Antibody variants against an archaeal winged helix-turn-helix regulator

A lone tryptophan, set in a loop beside helices rich in lysine and arginine, marked the binding site on this winged helix-turn-helix transcriptional regulator from unclassified Candidatus Naiadarchaeales. All structures and binding effects here were computed and would need experiments to confirm them.

Target, possibly one domain of the protein: MKASELLEIIGDKYSAEILRVLHRRELNAIDIIRNTKIPPGVVYRKIHTLKNAGLIEIAGRPLTSANKRIWVFKSTIKASHIYYDGAKLKITIEKISGQKLSFED

Starting antibody Fv: VH: QVQLVQSGAEVKKPGSSVKVSCKASGGTFSNSTISWVRQAPGQGLEWMGRINLIVDTTNYAQKFQGRVTITADKSTSTAYMELSSLRSEDTAVYYCARLTLSDDFVDSLHIYWGQGTLVTVSS VL: DIQMTQSPSSVSASVGDRVTITCRASQGEDYFEAWYQQTPGKAPKLLIYAADILSSGVPSRFSGSGSGTDFTLTISSLQPEDFATYYCQQENIKPATFGPGTKVDIK

The predicted pose of the binder on its target:
């Protein structure tokens, strides 16, 4: 993944809101919709994008009161550091795990 | 087994109002979004508005703002669309569509459609 | 409200043909993008959501792609049941809109 692609993902308004609410709590998709008020279809699209980029992950699949199992998500990000001097774009992602990933264009 | 059953066909005079019902069965009604879409004879699909029962909000297409009211009764699992100040160009089949969740994130979005309700506006 | 266009407005095709339908939105924000199939006298049926996710029970000959303002539905090998009208739709916080439709007719 290029640094510019990662910047587009984390700079997206809706993805940023989803990451913000997941920073505080592990949530299923319904609760993400409730906490962000983003339309359901958009939430499902952004969750797909964020999960494929490794910025969120499945925390579990608990049994609900309706006897169904649903996905619960959590953020993997502790911090991101963006460096841009007009010629070089570098993004460093610090994971909650302590892992650091670096992307440079 | 999600099903949507709409109220029957109606014939209305210009200037009157119509209220179409959409009764849902199956799933958790309050975790749904109900949209209303119409289709005039020989024409394409036209989105009118939605009610999001997850956050209790409504949104309307600008064309219908001020003439359309979308409501729901959670105790009967029924959504309603009321269109006022009817004109002949409002003659169409009116559909309700329900977005529901399933057990799987990737396959969790399902959209179920009612059978449609023909509303004819004539003098 | 978002304006949507579709191309072509109609296409004549034979069984086995590859058919490509394009959809363009007036704004390039991220959206929930979907494709619907409708046969005469019936309610629409969801084929693709989130631009490229196949709805449950939809044959694998259907595929979707695209992002931003430009989206594509592809039928890799047209079958007799695929002669229908196809609509794209976009949804976000703003009101949802449908494209004008593309009619796929037998040649």
């Amino acid at each position: 993944m290029k640094a510019s692609e990662l910047l587009e993902i984390i700079g997206d308004k809706y993805s940023a809101e989803i990451l913000r609410v997941l920073h505080r709590r592990e949530l299923n998709a319904i609760d993400i919709i409730r906490n962000t008020k983003i339309p359901p279809g958009v939430v499902y699209r952004k969750i797909h994008t964020l999960k494929n980029a490794g910025l969120i992950e499945i925390a579990g699949r608990p049994l609900t009161s309706a006897n169904k199992r649903i996905w619960v998500f959590k953020s993997t990000i502790k911090a991101s550091h963006i460096y841009y001097d007009g010629a070089k774009l570098k993004i460093t992602i610090e994971k909650i795990s302590g892992q650091k990933l670096s992307f440079e264009d | 087994q999600v099903q949507l059953v709409q109220s029957g066909a109606e014939v209305k005079k210009p200037g009157s109002s119509v209220k179409v019902s959409c009764k849902a069965s199956g799933g958790t009604f309050s975790n749904s979004t109900i949209s209303w879409v119409r289709q005039a004879p020989g024409q394409g699909l036209e989105w009118m508005g939605r009610i999001n029962l997850i956050v209790d909000t409504t949104n309307y297409a600008q064309k219908f703002q001020g003439r359309v009211t979308i409501t729901a009764d959670k105790s009967t699992s029924t959504a309603y669309m009321e269109l006022s100040s009817l004109r002949s160009e409002d003659t169409a089949v009116y559909y309700c569509a329900r977005l529901t969740l399933s057990d799987d994130f990737v396959d969790s979005l399902h959209i179920y459609w009612g059978q449609g309700t023909l509303v004819t506006v004539s003098s | 409200d978002i304006q949507m266009t579709q191309s072509p407005s109609s296409v004549s095709a034979s069984v086995g043909d590859r058919v490509t339908i394009t959809c363009r939105a007036s704004q390039g924000e991220d959206y929930f993008e979907a494709w619907y199939q409708q046969t005469p006298g019936k309610a629409p049926k969801l084929l693709i959501y989130a631009a490229d996710i196949l709805s449950s029970g939809v044959p694998s000959r259907f595929s979707g792609s695209g992002s931003g303002t430009d989206f594509t539905l592809t039928i890799s090998s047209l079958q007799p049941e695929d002669f229908a009208t196809y609509y794209c739709q976009q949804e976000n916080i703003k009101p949802a809109t449908f494209g004008p439709g593309t009619k796929v007719d037998i040649k």

HC and LC denote the antibody's heavy and light chains, each numbered sequentially, and residues without a chain label belong to the target. The starting design was the initial lead, and each variant was built on and compared with the current lead.

The first variant combined HC N31R and V55L with LC Y31F and I93N, and the modelled interaction got weaker. HC Leu55 added Lys37 to its Ile33 contact, but HC Arg31 lost the hydrogen bond to Arg34, plausibly a poor neighbour for another positive charge. LC Phe31 lost a backbone hydrogen bond with Arg45, and LC Asn93 left Tyr14.

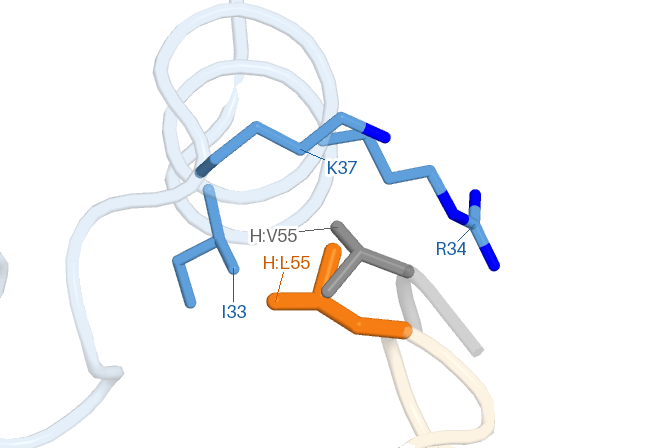
HC V55L near Ile33, Arg34 and Lys37, with the old side chain gray, the new one orange and target residues blue. Each close-up shows one of several predicted models, with close polar atoms joined by dashes; the text goes by what most predictions agree on, which may be fewer bonds.

HC I54D and L109I with LC D30E and I93V were predicted to diminish binding sharply. No reliable pose emerged. Burying a carboxylate where HC Ile54 had packed against Ile30, Ile33 and Arg34 may have been costly, although the other mutations also altered contacting residues.

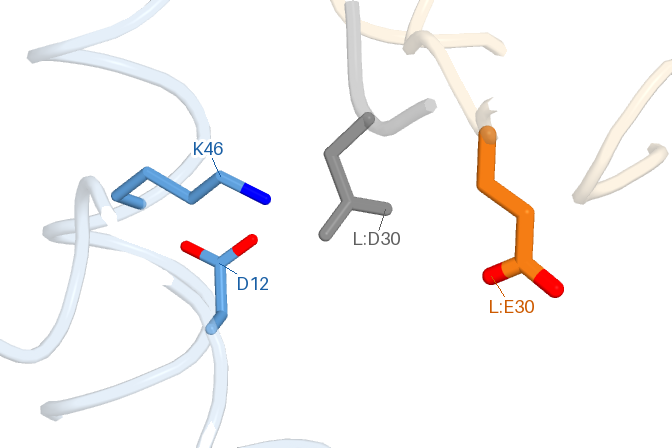
LC D30E, laid onto the earlier design's pose, near Asp12 and Lys46.

HC L101I and F105E with LC N92D left predicted binding about unchanged. In CDR-H3, HC Ile101 added Ile30 to its Tyr44 contact, while HC Glu105 gave up the phenylalanine's packing on Trp71, perhaps offsetting that gain. LC position 92 stayed peripheral, and the starting design was kept.

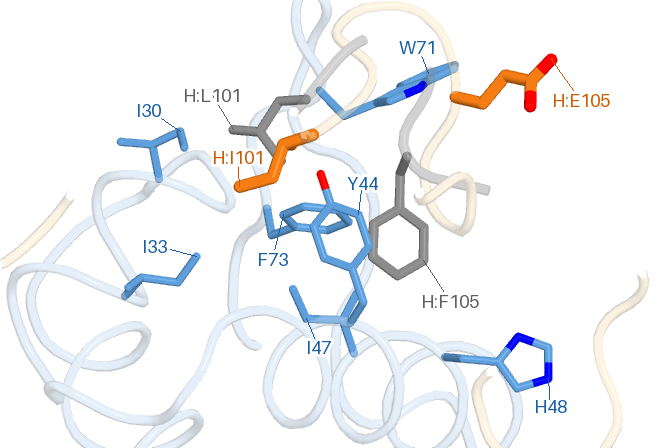
HC L101I and F105E near Ile30, Tyr44 and Trp71.

With HC I54Q, D103T and F105Q and LC N92L, the modelled interaction became much weaker. The complex could not be placed with confidence. Polar glutamines had replaced hydrophobic contacts with the Ile30 helix and Trp71, a possible cause.

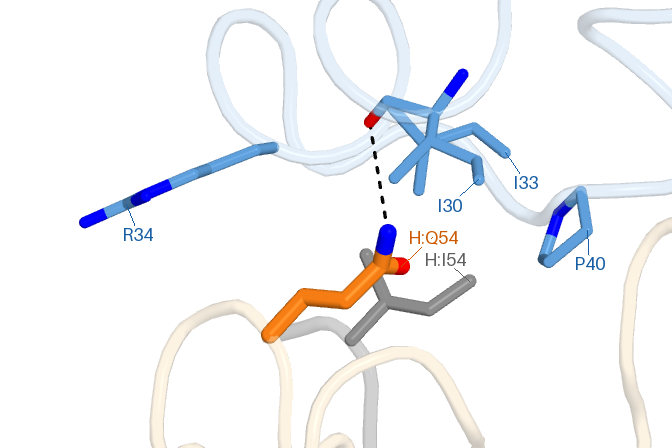
HC I54Q near Ile30, Ile33, Arg34 and Pro40.

HC L101I, D103L and D104E with LC I93D were predicted to boost binding. Whereas HC Asp103 had rested against Lys68, the leucine packed on Asn28, Ala29, Ile30 and Ile70 and formed a backbone-to-backbone hydrogen bond with Trp71, suggesting a better match to this largely nonpolar patch. HC Glu104 took over Lys68 and made a backbone hydrogen bond with Trp71, HC Ile101 reached Pro40, and LC Asp93 hydrogen-bonded to Tyr14. This variant became the current lead.

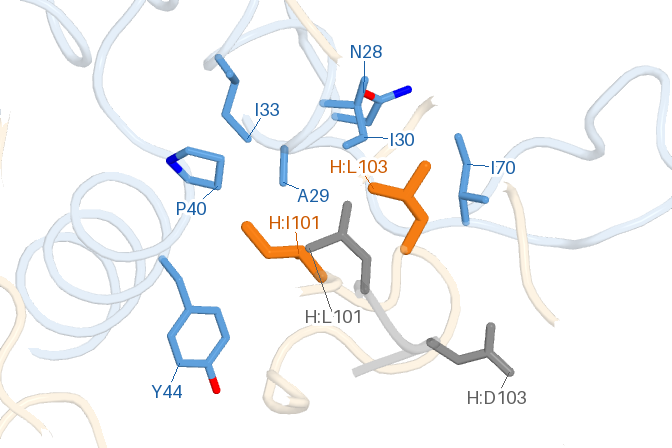
HC D103L and L101I near Asn28, Ile30, Pro40, Tyr44 and Ile70, with the old binder laid onto the new pose.

Introducing HC I101N and E104D with LC Y31F and D93Y made the modelled interaction far weaker. Without a dependable pose, the cause was uncertain. The mutations put an amide at the Pro40 and Tyr44 contact, shortened the acid beside Lys68 and removed the carboxylate partner of Tyr14.

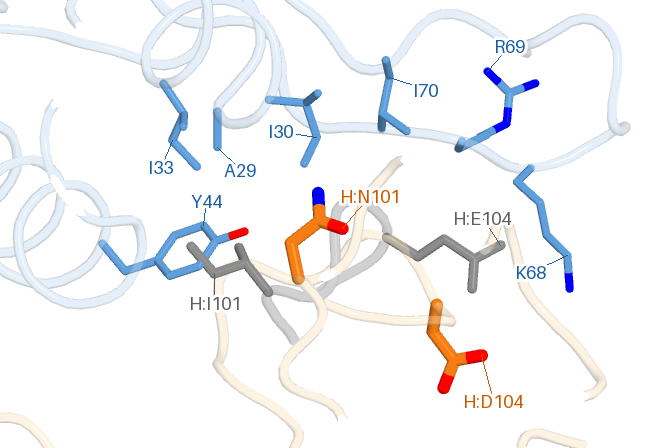
HC E104D and I101N near Ile30, Tyr44 and Lys68.

HC L103K with LC Y31F and F32W was predicted to diminish binding. HC Lys103 retained only Ile70 and lost the Trp71 backbone bond, consistent with a charge fitting that patch poorly. LC Phe31 lost the tyrosine's contacts with Tyr14, Val42 and Arg45, while LC Trp32 merely kept Gly41.

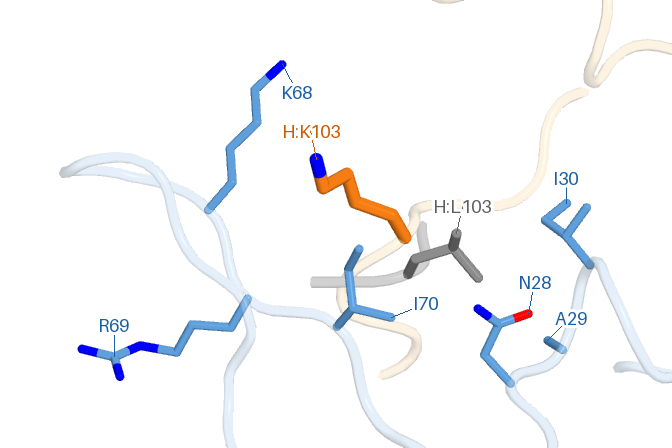
HC L103K near Asn28, Ala29, Ile30 and Ile70.

HC N31L and V106F with LC I53F and E91G weakened the modelled interaction. HC Phe106 extended from Phe73 to Tyr44, Ile47, His48 and Trp71. However, HC Leu31 could not hydrogen-bond to Arg34, LC Phe53 only grazed His48, and LC Gly91 lost a faint Val42 contact. The extra aromatic packing apparently did not compensate.

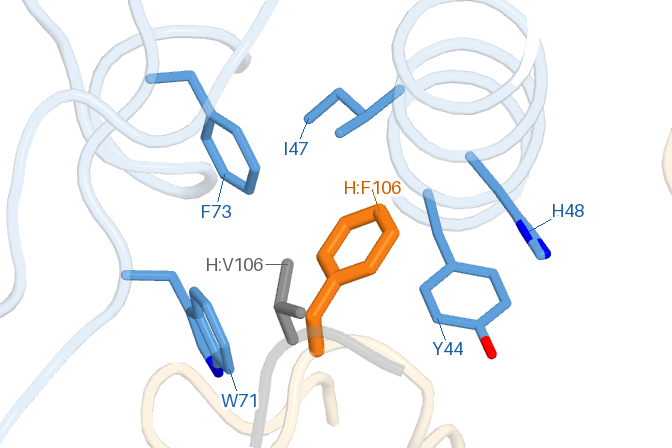
HC V106F near Tyr44, Ile47, His48, Trp71 and Phe73.

HC F105E and V106E with LC F32G and A51L strengthened the modelled interaction. HC Glu106 traded Phe73 for packing on Trp71 and a salt bridge with Lys51, probably suiting this basic surface. LC Leu51 packed on Arg45, which alanine had only brushed. HC position 105 remained marginal, and LC Gly32 loosened the Gly41 contact. All four mutations were carried forward.

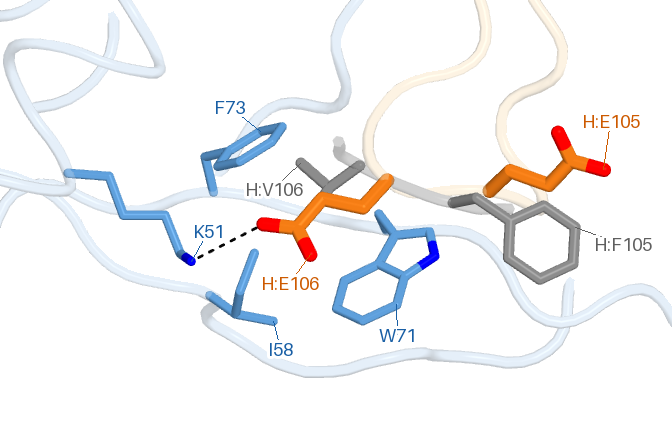
HC V106E and F105E near Lys51, Ile58, Trp71 and Phe73.

HC I54D and S108F with LC A50Y and E91W were predicted to diminish binding greatly. No trustworthy pose was found. Three large aromatics may have crowded the helix spanning Pro40 to Arg45, where LC Ala50 already sat against Tyr44 and Arg45, and HC position 54 again lost its hydrophobic side chain.

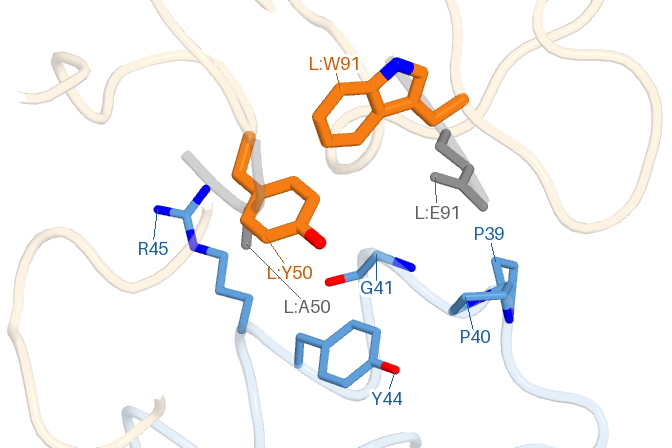
LC A50Y and E91W near Pro39, Gly41, Tyr44 and Arg45.

The modelled interaction got much weaker with HC I54Q, L103Y and E104D. The binding orientation was unresolved. Tyrosine may have been too bulky for the leucine's niche by Ile30 and Ile70, aspartate too short for the salt bridge now made with Lys68, or glutamine too polar for Ile33.

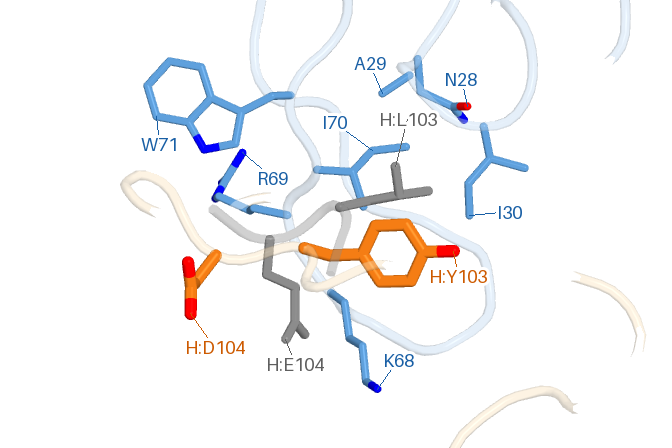
HC L103Y and E104D, laid onto the earlier design's pose, near Ile30, Lys68, Ile70 and Trp71.

Combining HC L99D and E106Q with LC D30S cut predicted binding steeply. HC Gln106 still packed on Trp71 but lost the Lys51 salt bridge, LC Ser30 lost the one with Lys46, and HC Asp99 left Pro40. HC Asp107 also lost its hydrogen bond to His48. Charge pairing and nonpolar packing probably both mattered.

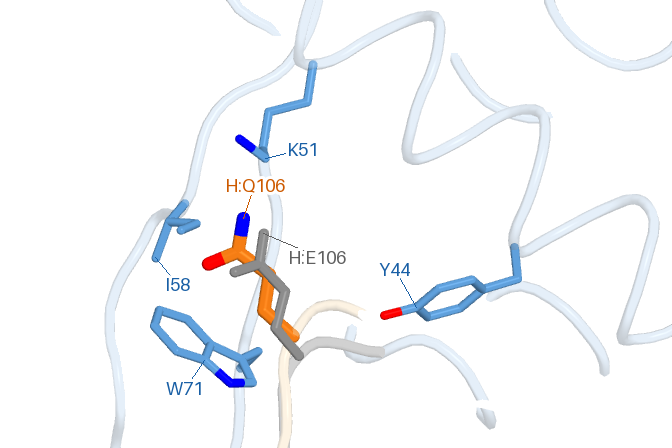
HC E106Q near Tyr44, Lys51, Ile58 and Trp71.

For HC N31D, E104S and D107N, the modelled interaction was weaker. HC Asp31 turned the Arg34 hydrogen bond into a salt bridge, but HC Ser104 lost Lys68 and the Trp71 backbone bond, and HC Asn107 left His48. The losses in CDR-H3 seemed to outweigh the new charge pair.

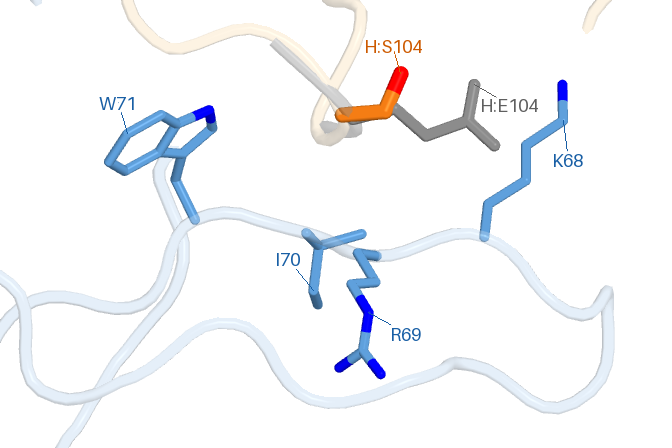
HC E104S near Lys68, Arg69, Ile70 and Trp71.

HC N52M with LC I53T and N92D was predicted to boost binding. HC Met52 packed on Pro39, where asparagine had made no stable contact, and HC Arg50 joined it. LC Thr53 replaced packing on His48 with a hydrogen bond. LC Asp92 stayed peripheral, so the other two mutations were likelier contributors. Although HC Asn31 lost its Arg34 hydrogen bond, this variant became the current lead.

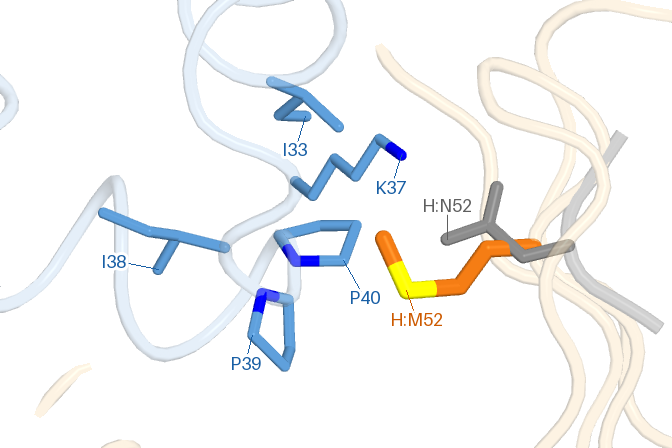
HC N52M near Ile33, Lys37, Pro39 and Pro40.

HC E104D, E105D, E106I and I111S left the modelled interaction far weaker. HC Asp104 still touched Lys68 but lacked the salt bridge and the Trp71 backbone bond, and HC Ile106 lost Lys51, Ile58 and Trp71. HC positions 105 and 111 made little or no contact before or after, pointing to the glutamates at HC 104 and 106 as the important losses.

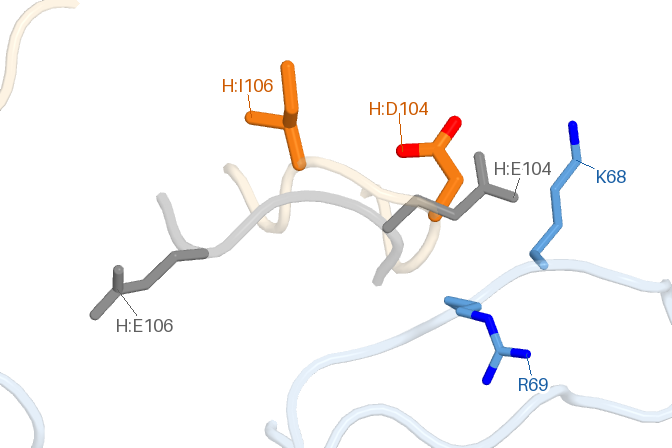
HC E106I and E104D near Lys68 and Arg69, with the old binder laid onto the new pose.

The best design overall carried HC N52M, L101I, D103L, D104E, F105E and V106E with LC F32G, A51L, I53T, N92D and I93D. Its interface was modelled confidently, and its predicted binding was far stronger than that of the starting design.

Final sequence: VH: QVQLVQSGAEVKKPGSSVKVSCKASGGTFSNSTISWVRQAPGQGLEWMGRIMLIVDTTNYAQKFQGRVTITADKSTSTAYMELSSLRSEDTAVYYCARLTISLEEEDSLHIYWGQGTLVTVSS VL: DIQMTQSPSSVSASVGDRVTITCRASQGEDYGEAWYQQTPGKAPKLLIYALDTLSSGVPSRFSGSGSGTDFTLTISSLQPEDFATYYCQQEDDKPATFGPGTKVDIK

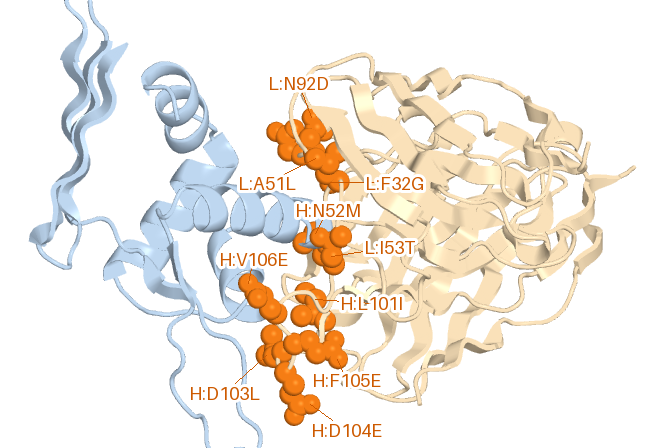
The final complex, with the target pale blue, the binder pale orange and side chains that differ from the start as orange spheres.

Although no mutation was tested alone, the predictions favored a hydrophobic centre bordered by acids. Aliphatic side chains suited HC 54 against Ile33, HC 101 against Ile30 and Tyr44, HC 103 against Ile30 and Ile70, and HC 52 and 99 against Pro39 and Pro40. Glutamates at HC 104 and 106 reached Lys68 and Lys51 while engaging Trp71, and aspartates at LC 30 and 93 paired with Arg45 and Lys13. His48 was served by hydrogen bonds from HC Asp107 and LC Thr53, and Tyr14 and Val42 by LC Tyr31. The predictions argued against polar residues at HC 54, 99 and 101, lysine or tyrosine at HC 103, phenylalanine at LC 31, added bulk beside the Tyr44 helix, and shortening HC Glu104 or removing the charge of HC Glu106.